The target was the lysozyme inhibitor LprI N-terminal domain-containing protein from Betaproteobacteria, possibly represented here by a single domain. The starting design was a 94-residue minibinder that engaged it through two helices. No binding measurements entered this work; all structures and outcomes were computed.

Target sequence: MSAEFEYIAVDLDNDQKKLILKLASLWVRDEVTQADLNNNRKKWIRFRKYALSEVAGELAYYLNRSKNAYQSAYLDELIEHLEAYL

Starting binder sequence: SAEEKLAQLREIEQIIEGLREEIRNLWHEVIDLEEEIEEEEEEGEESEEKEEEIARLKAIIDRLFDLIDILMKIFEIVEEEYERELEEELAAAQ

In silico complex, binder last:
């Protein structure tokens, strides 16, 4: 359980950070994660492990509802990228 | 005993997971309401009641996050007690 509350650093570009802020903002309320996501110069974004899992799940929610093939492919790749850290 | 503390830790984990599930469900209700408002605006209608419901749901979500924060603090306290009691029990078994 305590590992779920520790931070994991995830390699994200600025477009990926913007998408996470847009679609999964609910799960990235943590001050540290917010600061990292909003810093365009920061590439390694710190998430609490449980929050990273919830972000991946929320993106999957949007993937399952998406009718746009480009968006679906992008979300699928991002979800796989996040899940690799879990 | 250490076993009792471990059971408490498991129970707290289950409660937190249940709260996260409730938060997800409430948020998806907010998303649905926002979509309905957009559709009604295209038809020239206003929906004060849906805007008020969205505000209410967001307030509930905030309180659930506050509860999770409290439970996480309790978890840390119980976890420290668990570790101490486990060490004492292992030492006593020698």
């Amino acid at each position: 359980m305590s590992a779920e509350f520790e931070y994991i650093a995830v390699d994200l570009d600025n477009d990926q950070k913007k998408l996470i802020l847009k679609l999964a903002s609910l799960w990235v309320r943590d001050e540290v994660t917010q600061a990292d996501l909003n810093n365009n110069r920061k590439k390694w974004i710190r998430f609490r492990k449980y929050a990273l899992s919830e972000v991946a799940g929320e993106l999957a929610y949007y993937l399952n509802r998406s009718k746009n093939a480009y968006q679906s492919a992008y979300l699928d790749e991002l979800i796989e990228h996040l899940e690799a850290y879990l | 005993s250490a076993e009792e503390k471990l059971a408490q830790l498991r129970e707290i984990e289950q409660i937190i997971e249940g709260l996260r599930e409730e938060i997800r469900n409430l948020w998806h209700e907010v998303i649905d309401l926002e979509e309905e408002i957009e559709e009604e605006e295209e038809e020239g209608e206003e929906s004060e009641e849906k805007e008020e419901e969205i505000a209410r749901l967001k307030a509930i979500i905030d309180r659930l996050f506050d509860l999770i924060d409290i439970l996480m603090k309790i978890f840390e306290i119980v976890e420290e007690e668990y570790e101490r009691e486990l060490e004492e029990e292992l030492a006593a078994a020698q």

The site on the target combined a hydrophobic patch (Phe5, Leu26, Trp27 and Tyr50) with Tyr61 and charged residues including Arg29, Arg48, Glu54, Glu58 and Arg65. The binder's first helix presented Arg20, Ile23, Arg24, Trp27 and His28 to this surface, and its second presented Asp62, Phe65, Met72 and Phe75. All mutations were in the binder, and each candidate was made from and compared with the current lead, initially the starting design.

## Candidate 1

Arg20Leu/Trp27Phe/Phe65Tyr greatly weakened predicted affinity, and the complex could not be modelled reliably. Binder Arg20 had lain against target Trp27 and Tyr50, binder Trp27 against target Leu26, and binder Phe65 against target Leu26, Trp27 and Arg29. With all three changed together, none could be singled out.

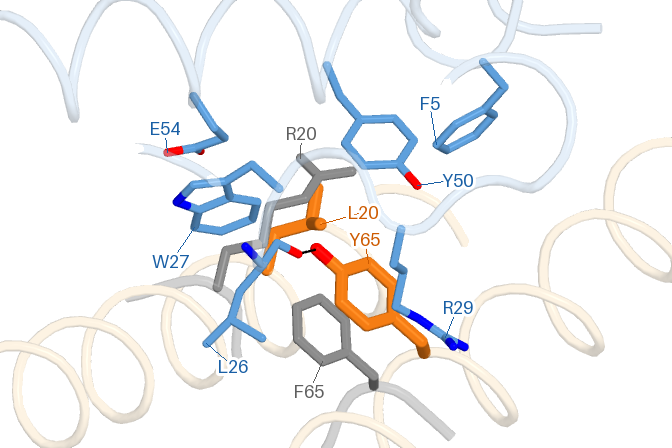
Phe65Tyr and Arg20Leu near target Leu26, Trp27, Arg29 and Tyr50, with old side chains in gray, new ones in orange and target residues in blue. Throughout, dashed lines are the polar contacts of just the one model drawn; the discussion ignores those that don't recur across predictions.

## Candidate 2

Ile23Pro/Glu79Lys appeared inconsequential for predicted binding, and the lead was retained. In the first helix, Ile23 had rested against target Leu26 and Trp27, whereas proline only grazed Leu26. Position 79 stayed peripheral. New contacts from binder Leu6 to target Met1 and binder Met72 to target Tyr50 may have compensated, although proline usually destabilizes a helix.

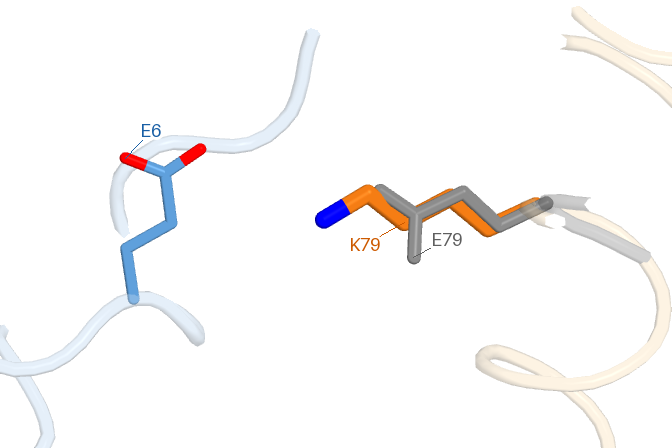
Glu79Lys near target Glu6, with the old binder superimposed on the new pose.

## Candidate 3

The Glu13Asp/Arg20Glu variant showed sharply reduced predicted binding, with no dependable placement on the target. Binder Glu13 had no persistent contact, so the likelier cause was position 20, where a shorter, acidic side chain replaced arginine beside the target's aromatic rings and acidic Glu54.

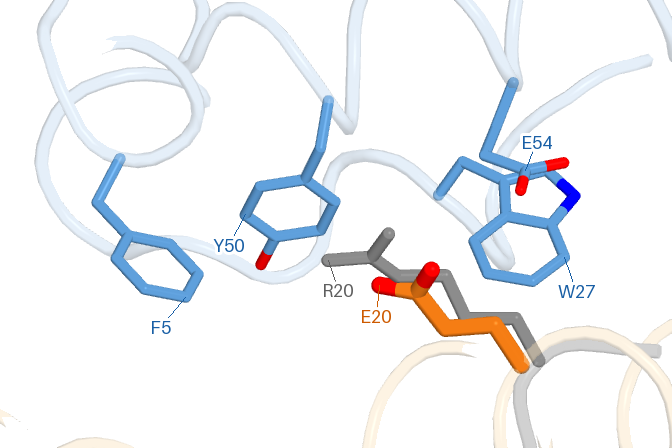
Arg20Glu with target Phe5, Trp27, Tyr50 and Glu54.

## Candidate 4

Phe65Ile/Met72Phe/Glu79Asp left the binder's modelled hold looser and its position uncertain. In the second helix, branched isoleucine replaced the ring covering target Leu26, Trp27 and Arg29, while a rigid ring replaced the flexible methionine touching target Phe5. Both changes preserved hydrophobicity, suggesting that shape also mattered.

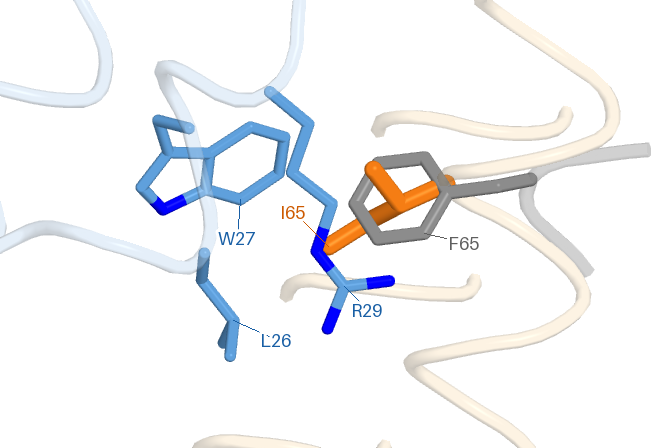
Phe65Ile with target Leu26, Trp27 and Arg29.

## Candidate 5

Asp32His/Asp62Val was expected to weaken the complex. Binder Asp62 had formed a salt bridge with target Arg29, and binder Asp32 had brushed target Arg65. Neither replacement kept a lasting contact, consistent with these arginines favoring acidic partners.

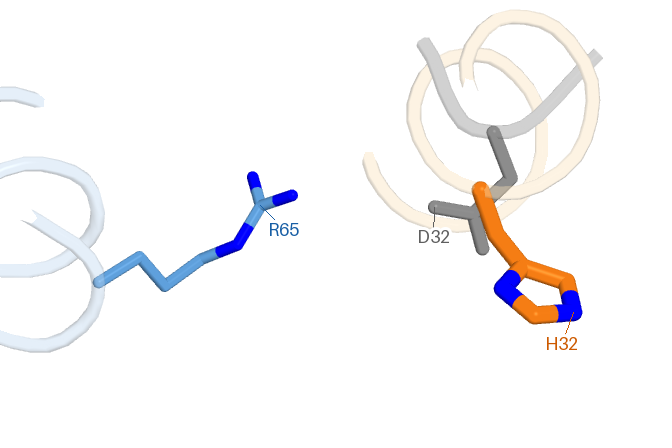
Asp32His beside target Arg65.

## Candidate 6

With Glu21Gly/Met72Ile, predicted binding improved, and this candidate became the current lead. Where methionine had met only target Phe5, Ile72 also reached target Arg48 and Tyr50. Salt bridges appeared from binder Arg20 to target Glu54 and from binder Glu76 to target Arg48. Position 21 made no steady contact in either form, so a better fit at 72 was the plausible explanation, though an indirect effect of glycine remained possible.

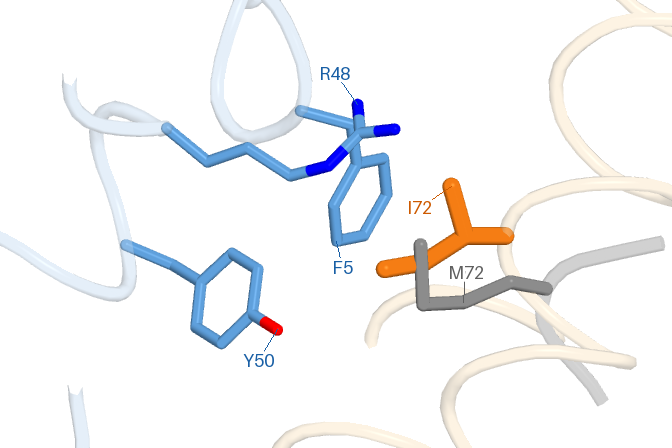
Met72Ile with target Phe5, Arg48 and Tyr50.

## Candidate 7

His28Asp/Phe65Tyr/Glu79Asn severely weakened predicted affinity and yielded no trustworthy binding mode. Binder His28 had hydrogen-bonded to target Glu58 and leaned on target Tyr61; aspartate would instead set one negative charge against another. Tyrosine at 65 again added a hydroxyl at a largely hydrophobic contact, but its effect was not isolated.

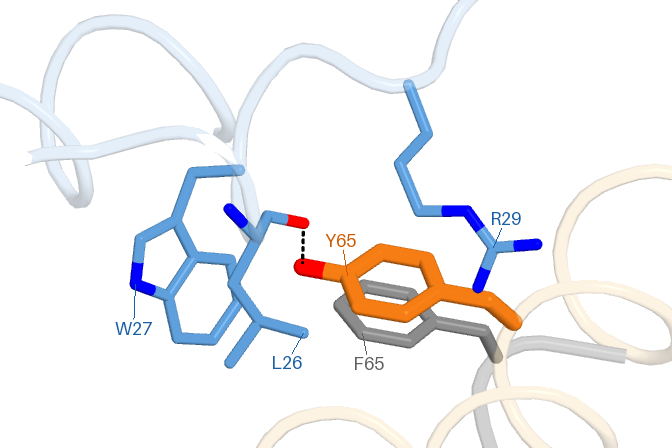
Phe65Tyr with target Leu26, Trp27 and Arg29.

## Candidate 8

Leu6Phe/Ile31Tyr/Glu79Val appeared favorable to predicted binding, and all three mutations were carried forward. Ile31, in the first helix, had only skimmed the target, whereas the longer tyrosine hydrogen-bonded to target Glu58 and settled against target Tyr61. Val79 removed a negative charge near target Glu6, and Phe6 preserved the contact with target Met1. Both the added hydrogen bond and the relieved repulsion could have contributed.

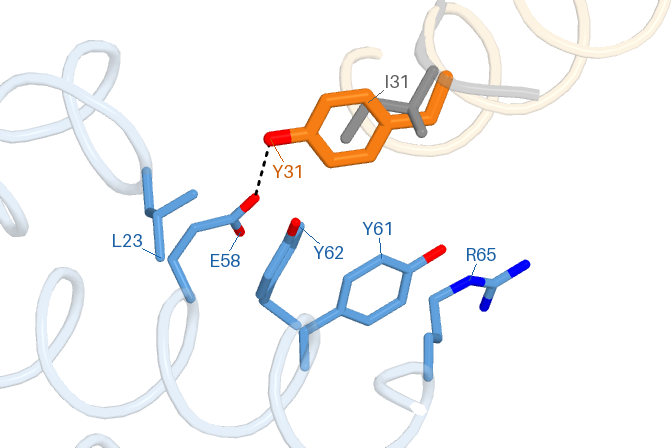
Ile31Tyr with target Leu23, Glu58, Tyr61, Tyr62 and Arg65.

## Candidate 9

The Leu9Ala/Glu17Ile/Glu51Lys variant showed reduced predicted binding. None of the original side chains had consistently touched the target. Binder Ala9 and Val79 gained contacts with target Met1, while binder Ile72 lost target Arg48. This exchange hinted at a shifted fit but did not clearly explain the decline.

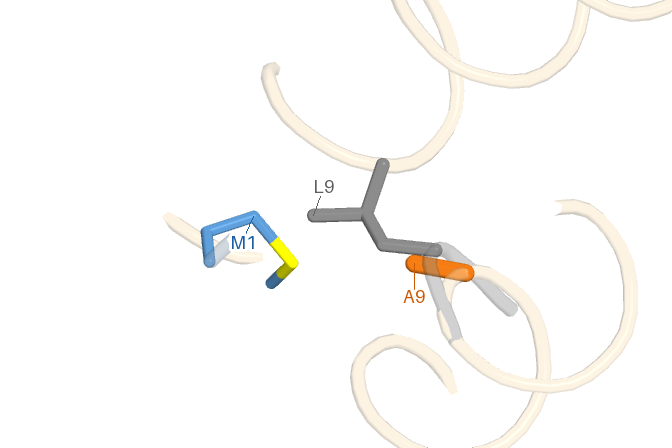
Leu9Ala beside target Met1.

## Candidate 10

Arg20Gln/Trp27Leu/Leu67Gln left the predicted hold far looser, without a credible model of the complex. The mutations removed the charge that paired binder Arg20 with target Glu54 and the large ring that met target Leu26. Binder Leu67 had no regular target contact, but a polar replacement might have disturbed the binder's own fold.

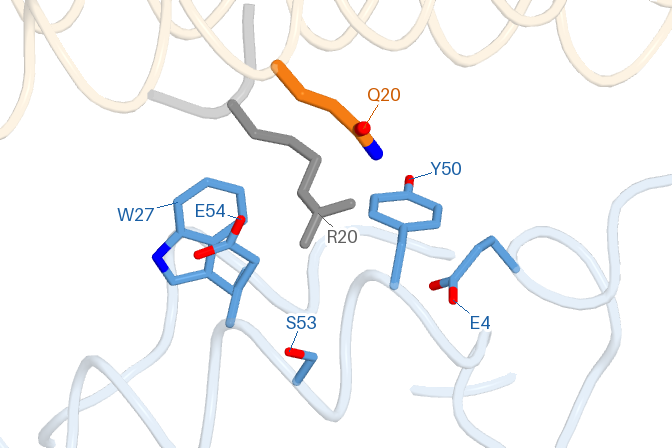
Arg20Gln with target Trp27, Tyr50 and Glu54.

## Candidate 11

Arg20Gln/Glu52Ala was expected to weaken the complex. Binder Gln20 still lay against target Trp27 and Tyr50, but offered target Glu54 a neutral hydrogen bond in place of a salt bridge. Since position 52 did not engage the target, the result pointed toward the lost positive charge.

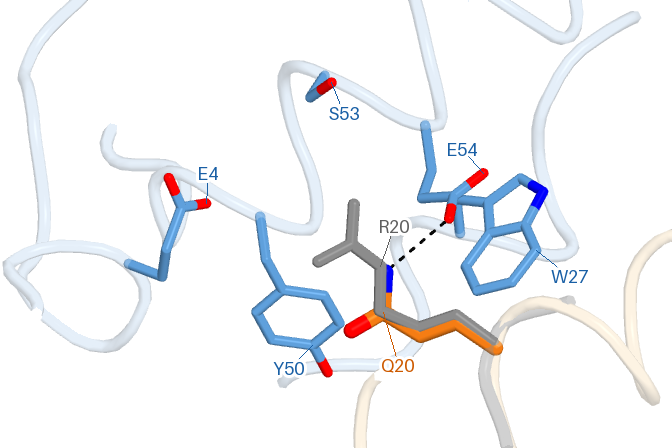
Arg20Gln beside target Trp27, Tyr50, Ser53 and Glu54.

## Candidate 12

With Arg10Glu/Arg20Gln/Glu83His, predicted binding weakened. Positions 10 and 83 made no steady contacts, and Gln20 again only hydrogen-bonded to target Glu54 where arginine had formed an ion pair. Binder Asp32 also lost a salt bridge with target Arg65. New contacts from binder Glu13 to target Ser2 and binder Tyr31 to target Glu58 apparently did not compensate.

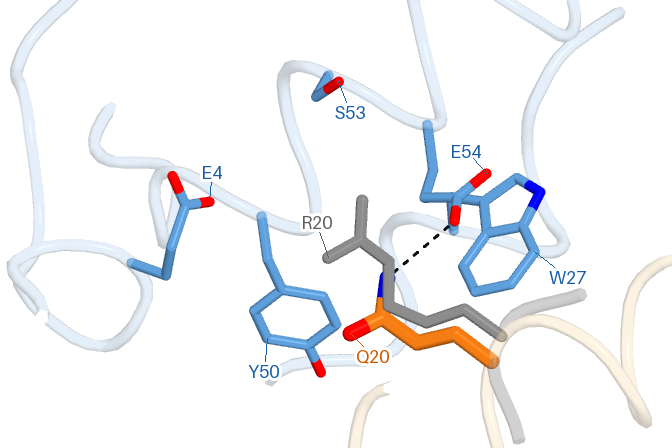
Arg20Gln with target Glu4, Trp27, Tyr50 and Glu54.

## Candidate 13

Arg20Trp/Ile68Leu/Glu76Trp greatly weakened predicted affinity, leaving the binding mode unresolved. Bulky, neutral rings replaced the binder's salt-bridge partners for target Glu54 and Arg48, probably costing both charge pairing and fit. Binder Ile68 had only grazed target Tyr50, making its conservative replacement a less likely cause.

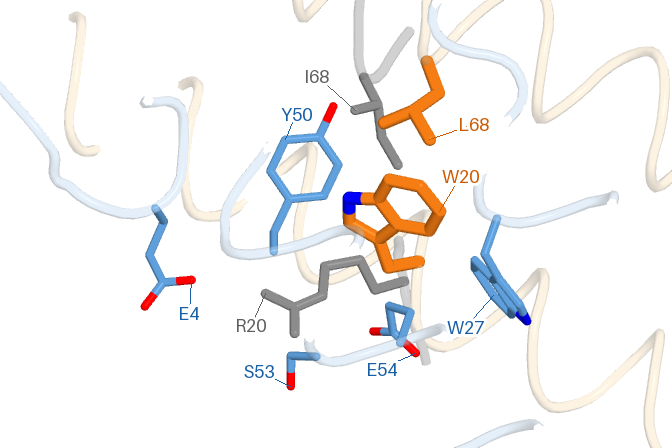
Arg20Trp and Ile68Leu with target Trp27, Tyr50 and Glu54.

## Candidate 14

Phe6Lys/Glu41Gly/Phe65Leu appeared favorable to predicted binding and gave the new lead. Leu65 kept target Trp27 and Arg29 but released Leu26. Binder Trp27 gained a hydrogen bond to target Glu58, binder Asp66 a salt bridge with target Arg29, and binder Ile68 a firmer contact with target Tyr50.

These gains seemingly outweighed lost contacts between binder position 6 and target Met1, binder Ile23 and target Leu26, and binder Arg24 and target Trp27. Gly41 lay in a loop without steady target contact. Leucine, smaller than phenylalanine and branched farther from the backbone than isoleucine, may have let the helices reseat, though it was not tested alone.

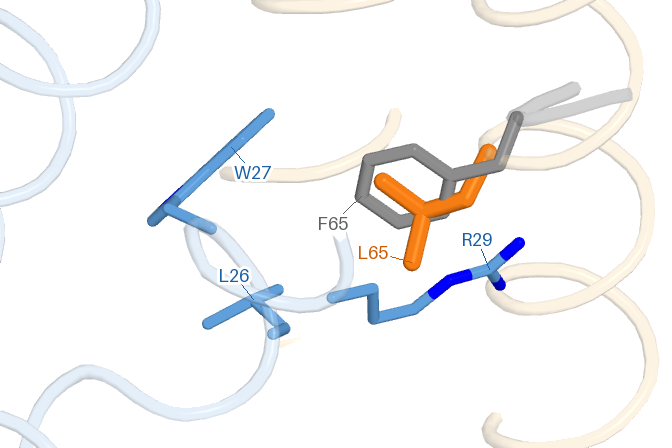
Phe65Leu with target Leu26, Trp27 and Arg29.

## Candidate 15

The Glu17Ile/Arg20Gln/Glu83His variant showed greatly reduced predicted binding. Gln20 again lacked the salt bridge to target Glu54, positions 17 and 83 did not engage the target, and binder Tyr31 gained contact with target Tyr62. The contacts did not explain so large a decline.

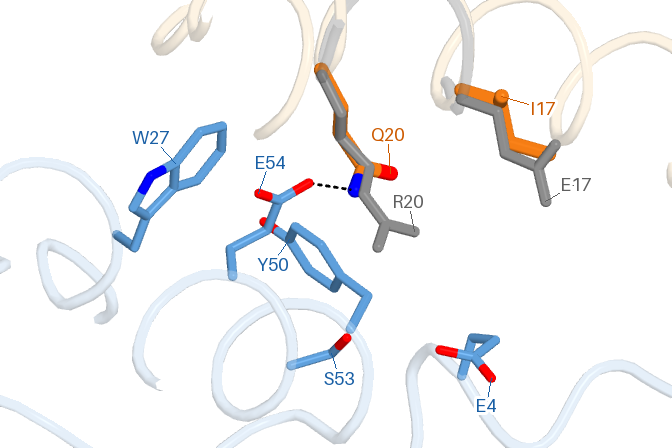
Arg20Gln and Glu17Ile with target Trp27, Tyr50 and Glu54.

## Candidate 16

Asp62Glu/Ile68Ala left the modelled hold much looser. Binder Glu62 preserved the salt bridge with target Arg29, but Ala68 no longer reached target Tyr50, and binder Leu65 lost target Trp27. Binder Arg20 gained a salt bridge with target Glu4, yet the loss of hydrophobic packing along the second helix probably dominated.

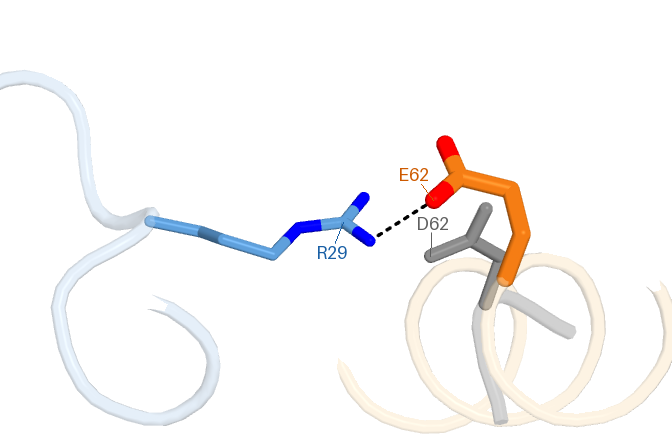
Asp62Glu beside target Arg29.

## Candidate 17

Arg20Gln/Glu83His/Glu85Asp was expected to weaken the complex. Positions 83 and 85 had no lasting contacts. Gln20 retained the packing against target Trp27, Tyr50 and Glu54, and binder Arg24 added packing against target Glu54, so the missing salt bridge at 20 was again the clearest loss.

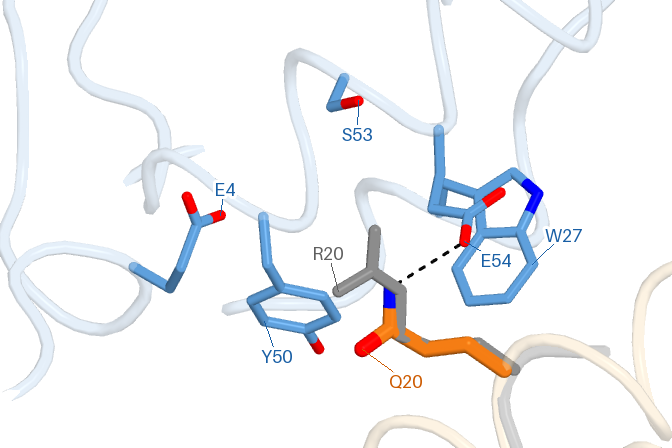
Arg20Gln among target Trp27, Tyr50, Ser53 and Glu54.

## Candidate 18

With Arg20Trp/Arg24Asn/Asp66Arg, predicted binding weakened drastically, and the binder could not be placed with confidence. Both arginines that had paired with target Glu54 were removed, and the acidic partner of target Arg29 at 66 became positive. Lost attraction and new repulsion were both plausible causes.

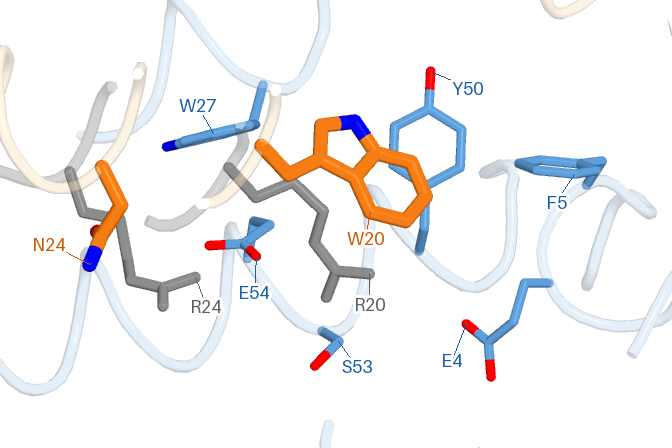
Arg20Trp and Arg24Asn with target Phe5, Trp27, Tyr50 and Glu54.

## Candidate 19

Ile15Gln/Arg20Gln/Glu83His weakened predicted affinity. Positions 15 and 83 made no persistent target contact. Gln20 kept its packing and hydrogen-bonded to target Glu54, which binder Arg24 also pressed against. Every candidate containing Gln20 had fared worse despite differing accompanying mutations, supporting a preference for arginine.

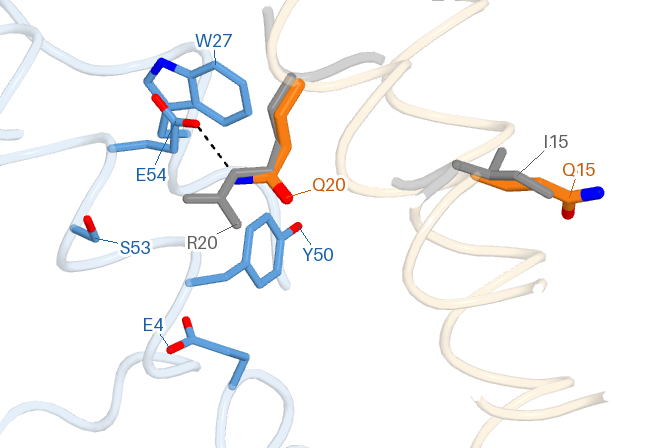
Arg20Gln and Ile15Gln with target Trp27, Tyr50 and Glu54.

## The final design

Candidate 14 was the best design overall, with far better predicted binding than the start and a confidently modelled interface. Relative to the starting design, it carried Leu6Lys/Glu21Gly/Ile31Tyr/Glu41Gly/Phe65Leu/Met72Ile/Glu79Val.

Final binder sequence: SAEEKKAQLREIEQIIEGLRGEIRNLWHEVYDLEEEIEEEGEEGEESEEKEEEIARLKAIIDRLLDLIDILIKIFEIVVEEYERELEEELAAAQ

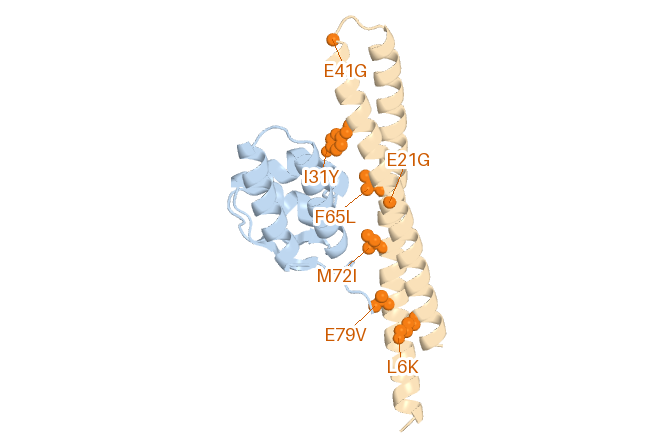
The final complex, with the target in pale blue, the binder in pale orange and side chains that differ from the start as orange spheres.

## Preferences of the target

The predictions favored a hydrophobic center flanked by complementary charges, although mutations were always tested in combination. On the binder's first helix, arginine suited position 20, apparently because it could lie along target Trp27 and Tyr50 while pairing with target Glu54, which binder Arg24 also engaged. Binder Trp27, His28 and Tyr31 supplied rings that packed against target Leu26 or Tyr61 and hydrogen-bonded to target Glu58.

On the second helix, the models favored aliphatic side chains: Leu65 against target Trp27 and Arg29, Ile68 against target Tyr50, and Ile72 against target Phe5, Arg48 and Tyr50. Binder Ile16 and Phe75 further covered target Phe5. Acidic binder residues met the target's arginines, with positions 62, 66 and 69 facing Arg29, position 76 facing Arg48, and positions 32 and 35 facing Arg65.

The predictions argued against replacing binder Arg20, shrinking binder Trp27 or Ile68, and placing tyrosine or isoleucine at 65. They also disfavored stripping the target's arginines of their acidic partners, or setting like charges opposite target Arg29, Glu54 or Glu58.